# Fitting an antibody to a SAM domain-containing protein

The starting design is an antibody Fv set against a SAM domain-containing protein from Pancrustacea. Its heavy chain reaches across a loop and a positively charged helical face, while its light chain meets that face and a neighbouring patch of tyrosines.

Target: MVEEGINPAVPRTKSKTTRPRPVYLWNVLDVQKWLRRHCSDYYQQYYEKFLMHDITGKTLLRINENSLRRIGIDNEQHRTYIWREIMKLHLKTDMLELKDIERRSNMKLD

Starting design: VH: QVQLLESGAVLARPGTSVKISCKASGFTITDYYMHWVKQRPGQGLEWIGGNIPYDDKIMYDPKFQGRVTITADTSTSTVFMELSSLRSEDTAVYYCAREDSSQFDYWGQGTLVTVSS VL: DIQMTQSPSSLSASVGDRVTITCKASQDIHKSLSWYQQKPEKAPKSLIYYANKLADGVPSRFSGSGSGTDYTLTISSLQPEDFATYYCLQDYSDVWTFGGGTKVEIK

Folding the sequences together gives this model.
Amino acid sequence: MVEEGINPAVPRTKSKTTRPRPVYLWNVLDVQKWLRRHCSDYYQQYYEKFLMHDITGKTLLRINENSLRRIGIDNEQHRTYIWREIMKLHLKTDMLELKDIERRSNMKLD
Amino acid sequence: QVQLLESGAVLARPGTSVKISCKASGFTITDYYMHWVKQRPGQGLEWIGGNIPYDDKIMYDPKFQGRVTITADTSTSTVFMELSSLRSEDTAVYYCAREDSSQFDYWGQGTLVTVSS
Amino acid sequence: DIQMTQSPSSLSASVGDRVTITCKASQDIHKSLSWYQQKPEKAPKSLIYYANKLADGVPSRFSGSGSGTDYTLTISSLQPEDFATYYCLQDYSDVWTFGGGTKVEIK
Repeated sequence: MVEEGINPAVPRTKSKTTRPRPVYLWNVLDVQKWLRRHCSDYYQQYYEKFLMHDITGKTLLRINENSLRRIGIDNEQHRTYIWREIMKLHLKTDMLELKDIERRSNMKLD
Repeated sequence: QVQLLESGAVLARPGTSVKISCKASGFTITDYYMHWVKQRPGQGLEWIGGNIPYDDKIMYDPKFQGRVTITADTSTSTVFMELSSLRSEDTAVYYCAREDSSQFDYWGQGTLVTVSS
Repeated sequence: DIQMTQSPSSLSASVGDRVTITCKASQDIHKSLSWYQQKPEKAPKSLIYYANKLADGVPSRFSGSGSGTDYTLTISSLQPEDFATYYCLQDYSDVWTFGGGTKVEIK
């Protein structure tokens, strides 16, 4: 099993040419790829529920644990895990926005 | 409107490197995923590598053994692919492609690279 | 790596024929499969994505189906402009894999 995110023991391919597509631009299929990669233990069980509710990146960023229950994720431990992965996505999104603000400030765009 | 314009054909010697450009117009390249695809004469399509939507990584087919580097310059809206340690089997047409909705919806015209012995 | 076995490698057909091309994946790819058409000396063109969704501007005679490991491209009534080579692509894994291609020729 390949661990996701930062893992000092198992390096992944790491070459970056541009900033990643912002999560709020993710379509339904981008969310599917994220779910498969970052929620792999639960992907088989729940991917159709995300598809049936047309979960885009914008929707994903607004989801909470109650939303996960409403779309059919009845197991509390599964909801907690998936919710934590969504929270990591929030943090990554916020960090990228802060870097953009800092970059613009340093560039003196006026 | 959307266009991907690749750099011209290249004649190269074995053991050297080539860098191909793909200039995008009609869209913001950071809003989409950019990939490269190889096709040897008379052969099928082979995926080389591209951006991954869920991470800020570029993935490569390991068949290229770390000989490929994909980069971009957002200020010129250009994506690049550099292939090093050229071999005769690298003689091929190289396409850049834009990915949206898990499909390659726009393609460059292709760049022929010929590796002469 | 996920292997994609595309069949047949070539076929001959007449205008008006129903044509069926298959791709078999070495593991479940959860409909993460697209189909492309390529004519000689041209870049490929998207036909189908996510197994059964028609790409923009593609005629309705093209359709896709399948799930799990088995996927099919169907051309319901072959037209003269449909003589081309067709490729499937899986995008389920981190390394994407094309099928070997199917050349559709005039009989």

Numbering runs sequentially along each chain, without an antibody numbering scheme. Nothing here is measured in a lab; structures and outcomes alike are computed.

At the outset, acidic antibody residues pair with the target's K16, R21, K33, R37 and K92, and light-chain Y49 and Y50 rest on its L29. Each mutant is made from, and compared with, the best design so far, called the current lead.

## The tyrosine patch and the basic face

Heavy-chain D31 hydrogen-bonds through the backbone to target R21 and touches L25. Light-chain H30 lies against target Y43 and Y47 and hydrogen-bonds to Q44. Briefly, what do D to E at heavy-chain position 31 and H to Y at light-chain position 30 do to predicted binding?

They improve it, and both are kept. E31 preserves the old contacts, while Y30 adds packing against Q44. The larger ring may cover this patch better, though either replacement could be responsible.

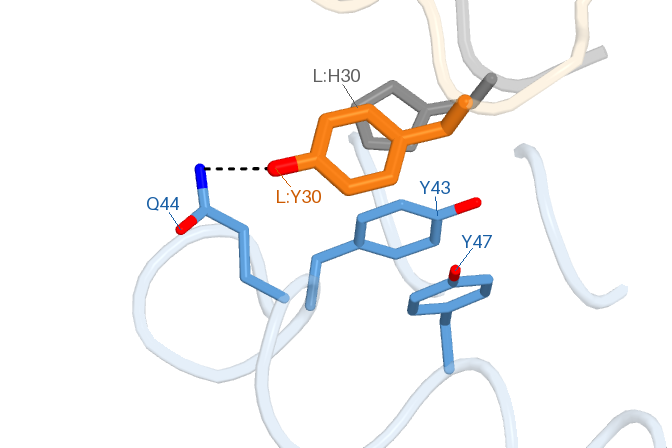
Light-chain H to Y at position 30, with the old side chain gray, the new one orange, and target Y43, Q44 and Y47 blue. Only one of the repeated predictions is pictured each time, with dashes for its possible hydrogen bonds; the description keeps to bonds found in a majority of the models.

Heavy-chain Y54 rests against target W26, W34 and H38, and light-chain W96 grazes K33. What happens if we go with Y to D at position 54 and W to Y at position 96?

Predicted binding improves, and both carry forward. D54 forms a salt bridge with target R37, a hydrogen bond to H38 and a backbone bond to K92, while Y96 hydrogen-bonds to K33. Both plausibly suit this basic surface by offering oxygen partners.

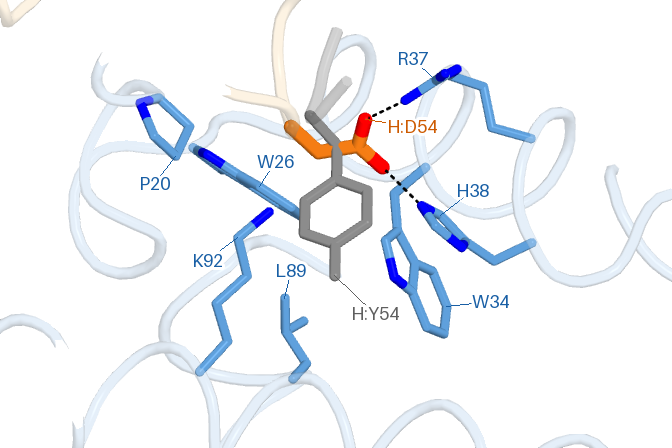
Heavy-chain Y to D at position 54, among target W26, W34, R37, H38 and K92.

Heavy-chain Y32 only brushes target R21, which Y33 lies against. Gain, loss or no change from Y to E at both positions 32 and 33?

A predicted gain, making this the current lead. E32 forms a salt bridge with R21, and E33 with R37. As the pose shifts, heavy-chain T30 settles onto target T18 and R19. Charge pairing probably serves these arginines better than the rings do.

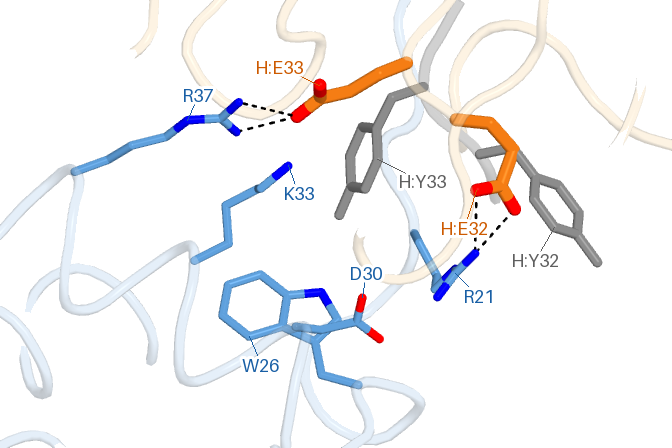
Heavy-chain Y to E at positions 32 and 33, near target R21, K33 and R37.

## Around the target's R21 and L29

Heavy-chain D100 pairs with target R21 but sits near the like-charged target D30, and light-chain Y49 touches L29. Might D to H at position 100, with Y to K at position 49, make a weaker binder?

It is predicted to be about equivalent, so the current lead stays. H100 barely reaches R21, and K49 still touches L29. Relief of repulsion may offset the lost salt bridge.

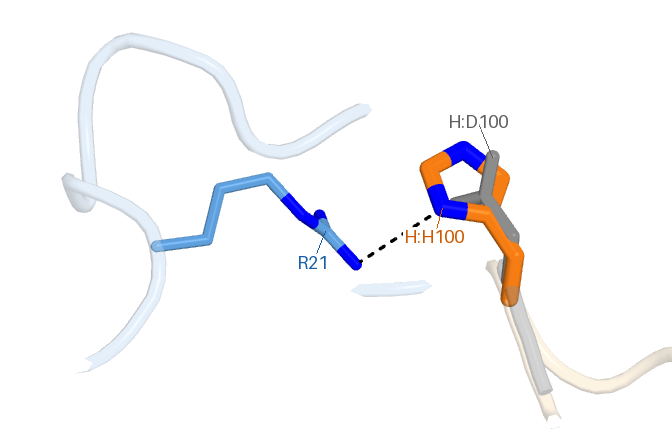
Heavy-chain D to H at position 100, beside target R21.

Heavy-chain E31 now lies against target P20 and R21, and D55 hydrogen-bonds to H38. In brief, how do E to Y at position 31 and D to Y at position 55 affect binding?

They impair it in the prediction. Y31 packs against R19, R21 and P22, while Y55 leans on R37 and loses the H38 bond. Removing acids from beside a basic surface may cost more than the rings return.

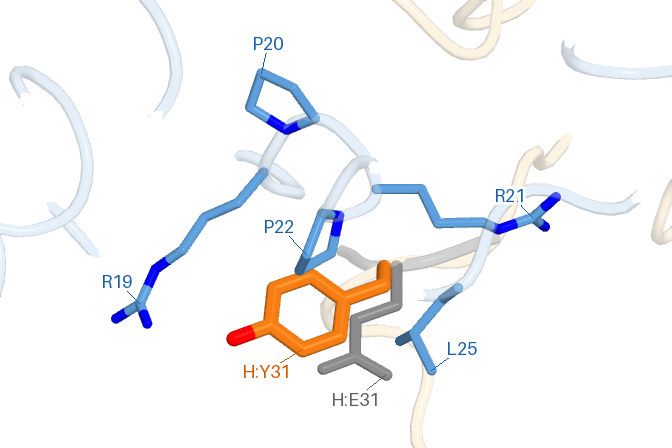
Heavy-chain E to Y at position 31, along target R19, P20, R21 and P22.

Light-chain Y50 rests on target L29. What happens with Y to F at position 50?

Predicted binding is roughly unchanged, and Y50 stays. F50 keeps L29 and also reaches L51, suggesting that the hydroxyl is dispensable at this hydrophobic spot.

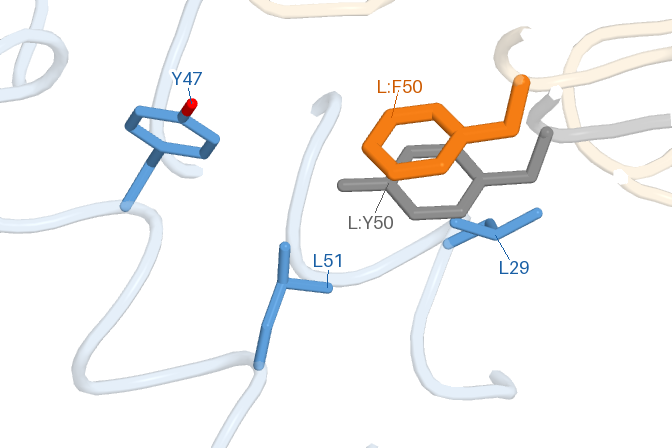
Light-chain Y to F at position 50, near target L29, Y47 and L51.

## Light-chain contacts with the target's Y43

Heavy-chain K57 has no steady partner, while light-chain Y30 covers target Y43, Q44 and Y47 and hydrogen-bonds to Q44. Gain, loss or no change from K to E at position 57 with Y to L at position 30?

A large predicted loss. E57 finds no partner either, and L30 keeps the packing without the hydrogen bond. Leucine may fit the aromatic patch less well, but the replacements are not tested apart.

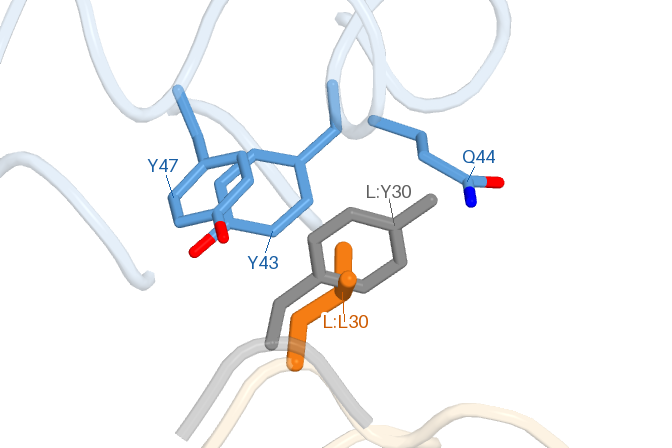
Light-chain Y to L at position 30, beside target Y43, Q44 and Y47.

Heavy-chain P53 grazes target T18. Light-chain Y92 lies against R36 and Y43, with a backbone bond to R36. Would P to N at position 53, with Y to N at position 92, weaken the binder?

Yes, it is predicted to be far weaker. N53 merely brushes P20, and N92 holds R36 but loses Y43. The missing ring could matter, as could a floppier loop without proline.

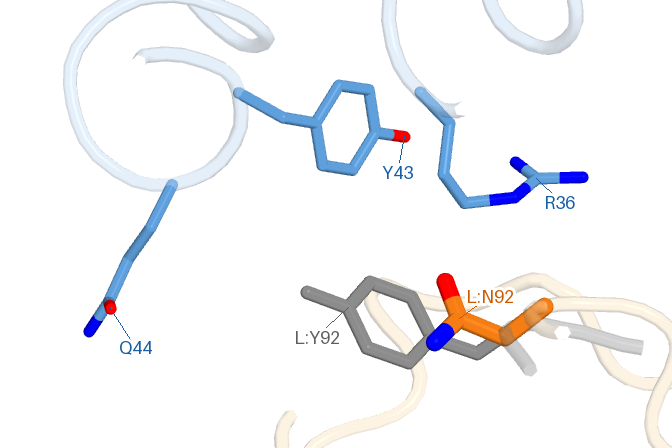
Light-chain Y to N at position 92, near target R36, Y43 and Q44.

Heavy-chain E31 touches target P20 and R21, and light-chain Y30 spans Y43, Q44 and Y47. In short, what do E to L at position 31 and Y to L at position 30 do?

They sharply impair predicted binding, and the antibody adopts a different pose. L31 has no steady contact, and L30 loses Y47 and the Q44 bond. Both mutants with light-chain L30 fare very poorly, which casts suspicion on it without isolating it.

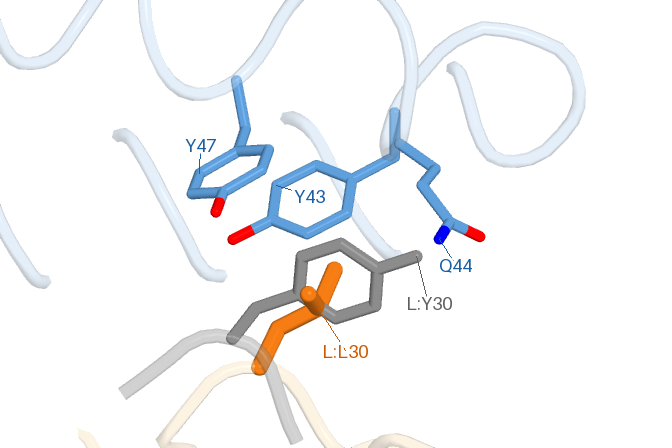
Light-chain Y to L at position 30, with target Y43, Q44 and Y47.

## The heavy-chain loops

Heavy-chain T30 nestles against target T18 and R19, hydrogen-bonding to R19's backbone, while E33 pairs with R37. What if we go with T to W at position 30 and E to Q at position 33?

Predicted binding gets weaker. W30 keeps only the R19 packing, and Q33 barely reaches target D30 and K33. Losing either the hydroxyl or the charge could explain it.

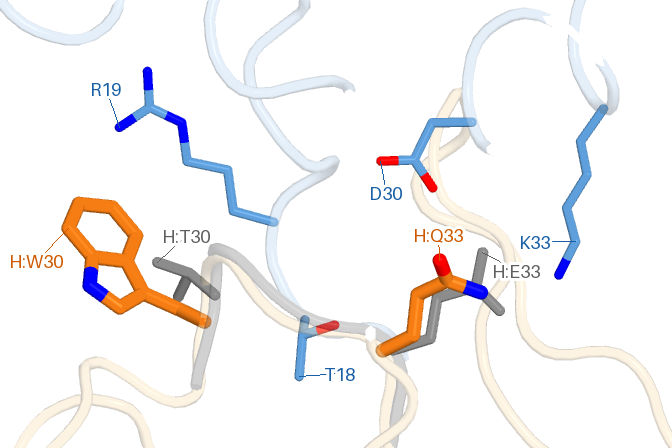
Heavy-chain T to W at position 30 and E to Q at position 33, near target T18, R19, D30 and K33, with the old binder overlaid on the new pose.

Heavy-chain D54 now holds target K92 by a salt bridge and a backbone bond, while K57 has no steady contact. Gain, loss or no change from D to Y at position 54 with K to E at position 57?

A predicted loss. Y54 spreads over W26, K33, W34, R37 and H38 and hydrogen-bonds to R37, but gives up the salt bridge. E57 touches K14. Charge may be worth more than broad packing at position 54, though E57 clouds the comparison.

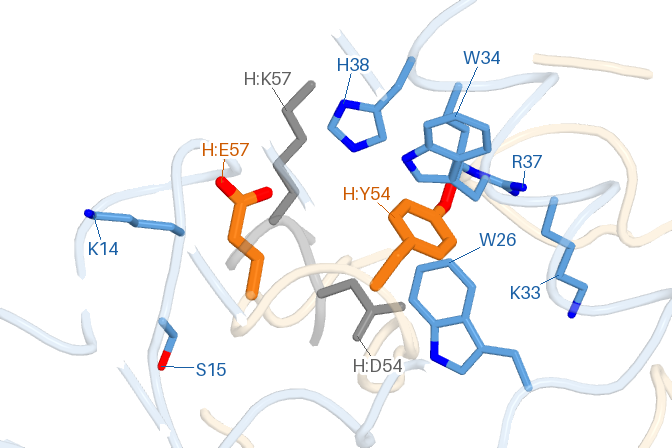
Heavy-chain D to Y at position 54 and K to E at position 57, near target K14, W26, W34, R37 and H38.

Heavy-chain T30 sits on target T18 and R19, and K57 remains unpartnered. Might T to W at position 30, with K to Y at position 57, weaken binding?

Yes, the prediction is weaker. Y57 reaches target R12 and K14, but W30 touches only T18. The R19 backbone bond is again missing, so a bulky ring may be a poor stand-in for threonine.

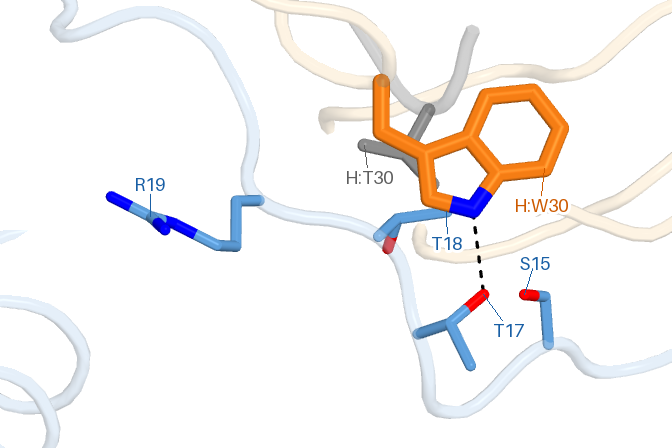
Heavy-chain T to W at position 30, along target T17, T18 and R19.

## The target's L29 and R36

Light-chain Y50 lies on target L29. Briefly, what does Y to S at position 50 do?

It greatly impairs predicted binding, and no reliable pose emerges. Since phenylalanine is tolerated, the ring is probably what this site needs.

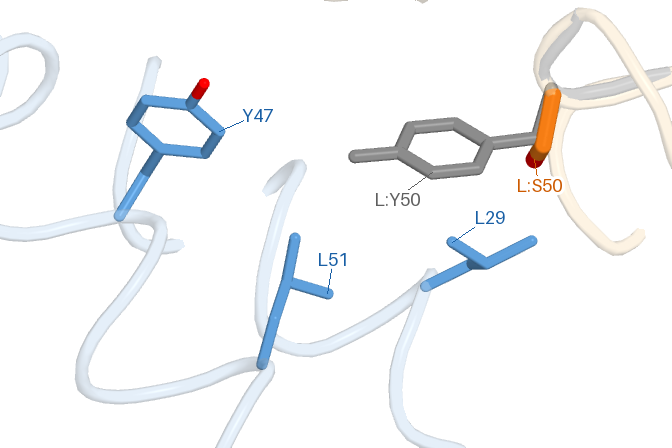
Light-chain Y to S at position 50, overlaid on the earlier pose beside target L29, Y47 and L51.

Light-chain S93 makes no steady contact. What happens with S to I at position 93?

Predicted binding improves, and this mutant becomes the current lead. I93 packs against target R36 and R37 and makes a backbone bond to R37. Light-chain Y96 also bonds to R37, while D94 loses its salt bridge there. Arginine has a hydrocarbon stem, which isoleucine likely covers well.

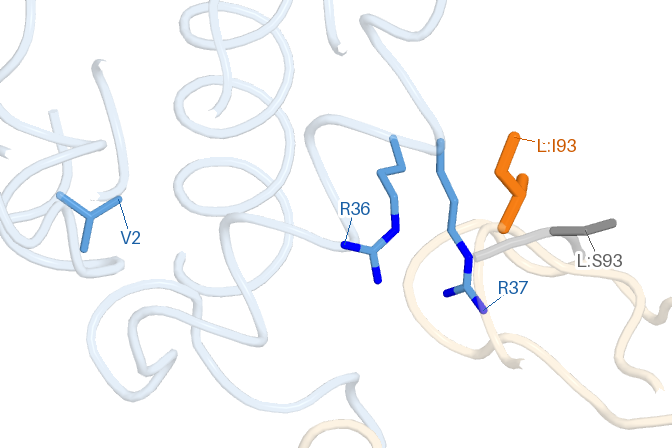
Light-chain S to I at position 93, beside target R36 and R37.

Light-chain S32 hydrogen-bonds to target R36. Gain, loss or no change from S to D at position 32?

A large predicted loss, even though D32 forms a salt bridge with R36. The pose shifts, heavy-chain T30 loses its bond to R19, and heavy-chain E33 nears the target's acidic D30. The new pairing may pull the wider interface out of register.

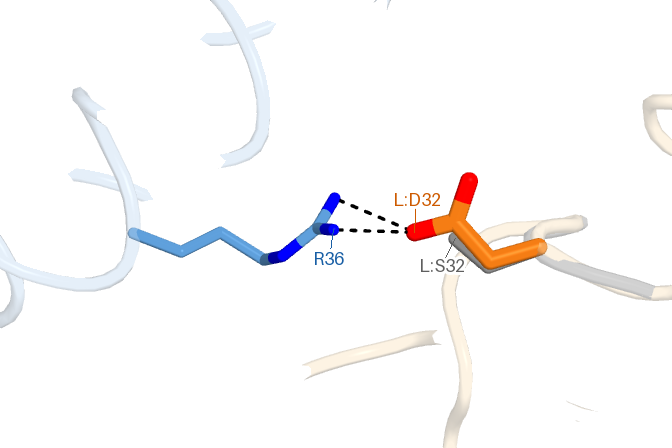
Light-chain S to D at position 32, beside target R36, with the old binder overlaid on the new pose.

## The target's R19 loop and K33 helix

Heavy-chain T30 packs against target T18 and R19 and bonds to R19's backbone. Would T to D at position 30 make a weaker binder?

Yes, weaker as modelled. D30 barely reaches either residue, and heavy-chain E32 loses its salt bridge with R21. This site seems to prefer threonine's compact shape and hydroxyl, since aspartate cannot donate that hydrogen bond.

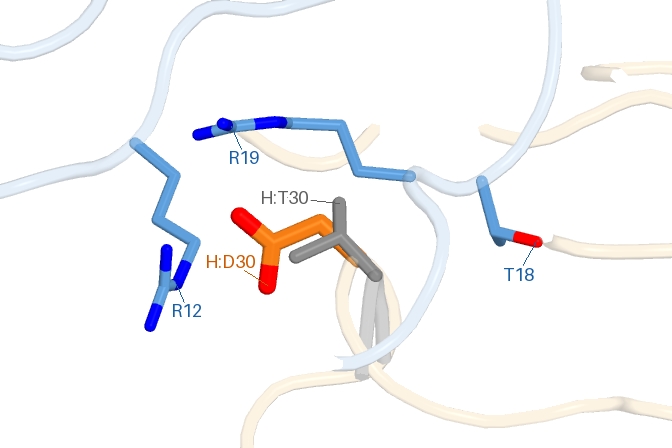
Heavy-chain T to D at position 30, near target T18 and R19, with the old binder overlaid on the new pose.

Light-chain Y96 hydrogen-bonds to target K33 and R37. In brief, how does Y to T at position 96 affect binding?

It impairs predicted binding. T96 has no steady contact, and light-chain I93 loses R36 and R37. Threonine has a hydroxyl but probably lacks the reach.

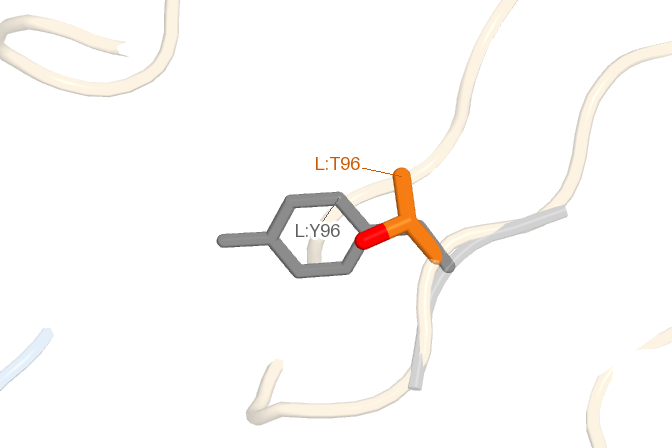
Light-chain Y to T at position 96, with the old binder overlaid on the new pose and no target residue close enough to draw.

Heavy-chain E31 rests on target R21, and light-chain Y92 on R36 and Y43. What happens with E to D at position 31 and Y to F at position 92?

Predicted binding gets far weaker. D31 recovers its starting contacts with R21 and L25, and F92 loses Y43. Heavy-chain T30's bond to R19 and E33's bridge to R37 also disappear. Either small change could have unsettled the pose.

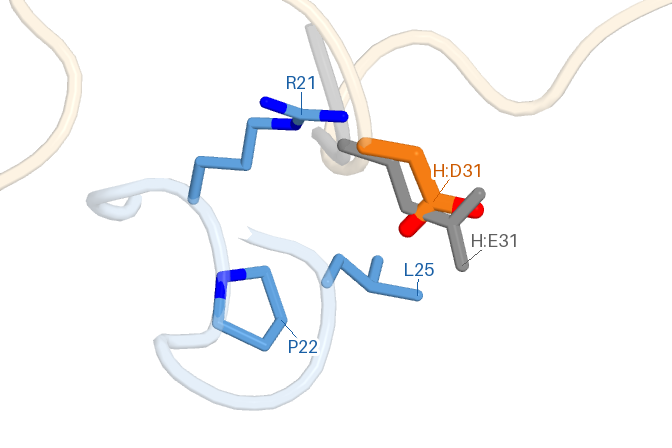
Heavy-chain E to D at position 31, near target R21, P22 and L25, with the old binder overlaid on the new pose.

## What this target wants

The best design is the mutant that introduces light-chain I93. It also carries light-chain Y30 and Y96 and heavy-chain E31, E32, E33 and D54. It is predicted to bind far better than the start, with a confidently modelled interface.

Final design: VH: QVQLLESGAVLARPGTSVKISCKASGFTITEEEMHWVKQRPGQGLEWIGGNIPDDDKIMYDPKFQGRVTITADTSTSTVFMELSSLRSEDTAVYYCAREDSSQFDYWGQGTLVTVSS VL: DIQMTQSPSSLSASVGDRVTITCKASQDIYKSLSWYQQKPEKAPKSLIYYANKLADGVPSRFSGSGSGTDYTLTISSLQPEDFATYYCLQDYIDVYTFGGGTKVEIK

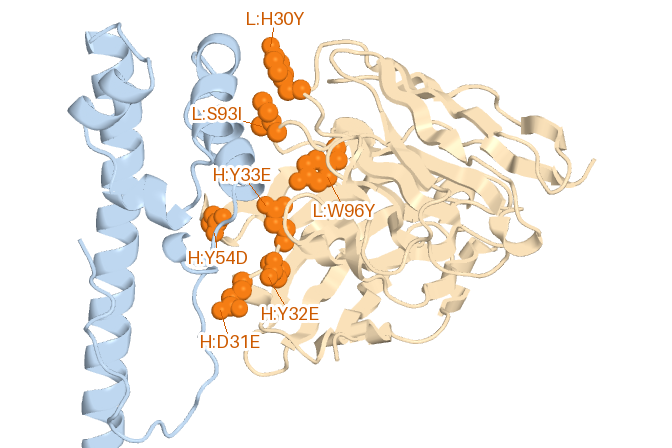
The final complex, with the target pale blue, the binder pale orange and side chains that differ from the start as orange spheres.

In the heavy chain, the predictions favor acids at positions 31, 32, 33 and 54, facing the target's R21, R37 and K92, and threonine at 30 against the R19 backbone. In the light chain, they favor an aromatic ring at 50 over target L29, isoleucine at 93 along R36 and R37, and tyrosine at 96 to reach K33 and R37. Light-chain tyrosines at 30 and 92, beside target Y43, also look worth keeping, though they change only alongside other replacements.

The predictions argue against shrinking light-chain 50 or 96, and against adding acid simply because an arginine is near. Aspartate fares poorly at both light-chain 32 and heavy-chain 30, where small hydroxyl-bearing side chains already make hydrogen bonds.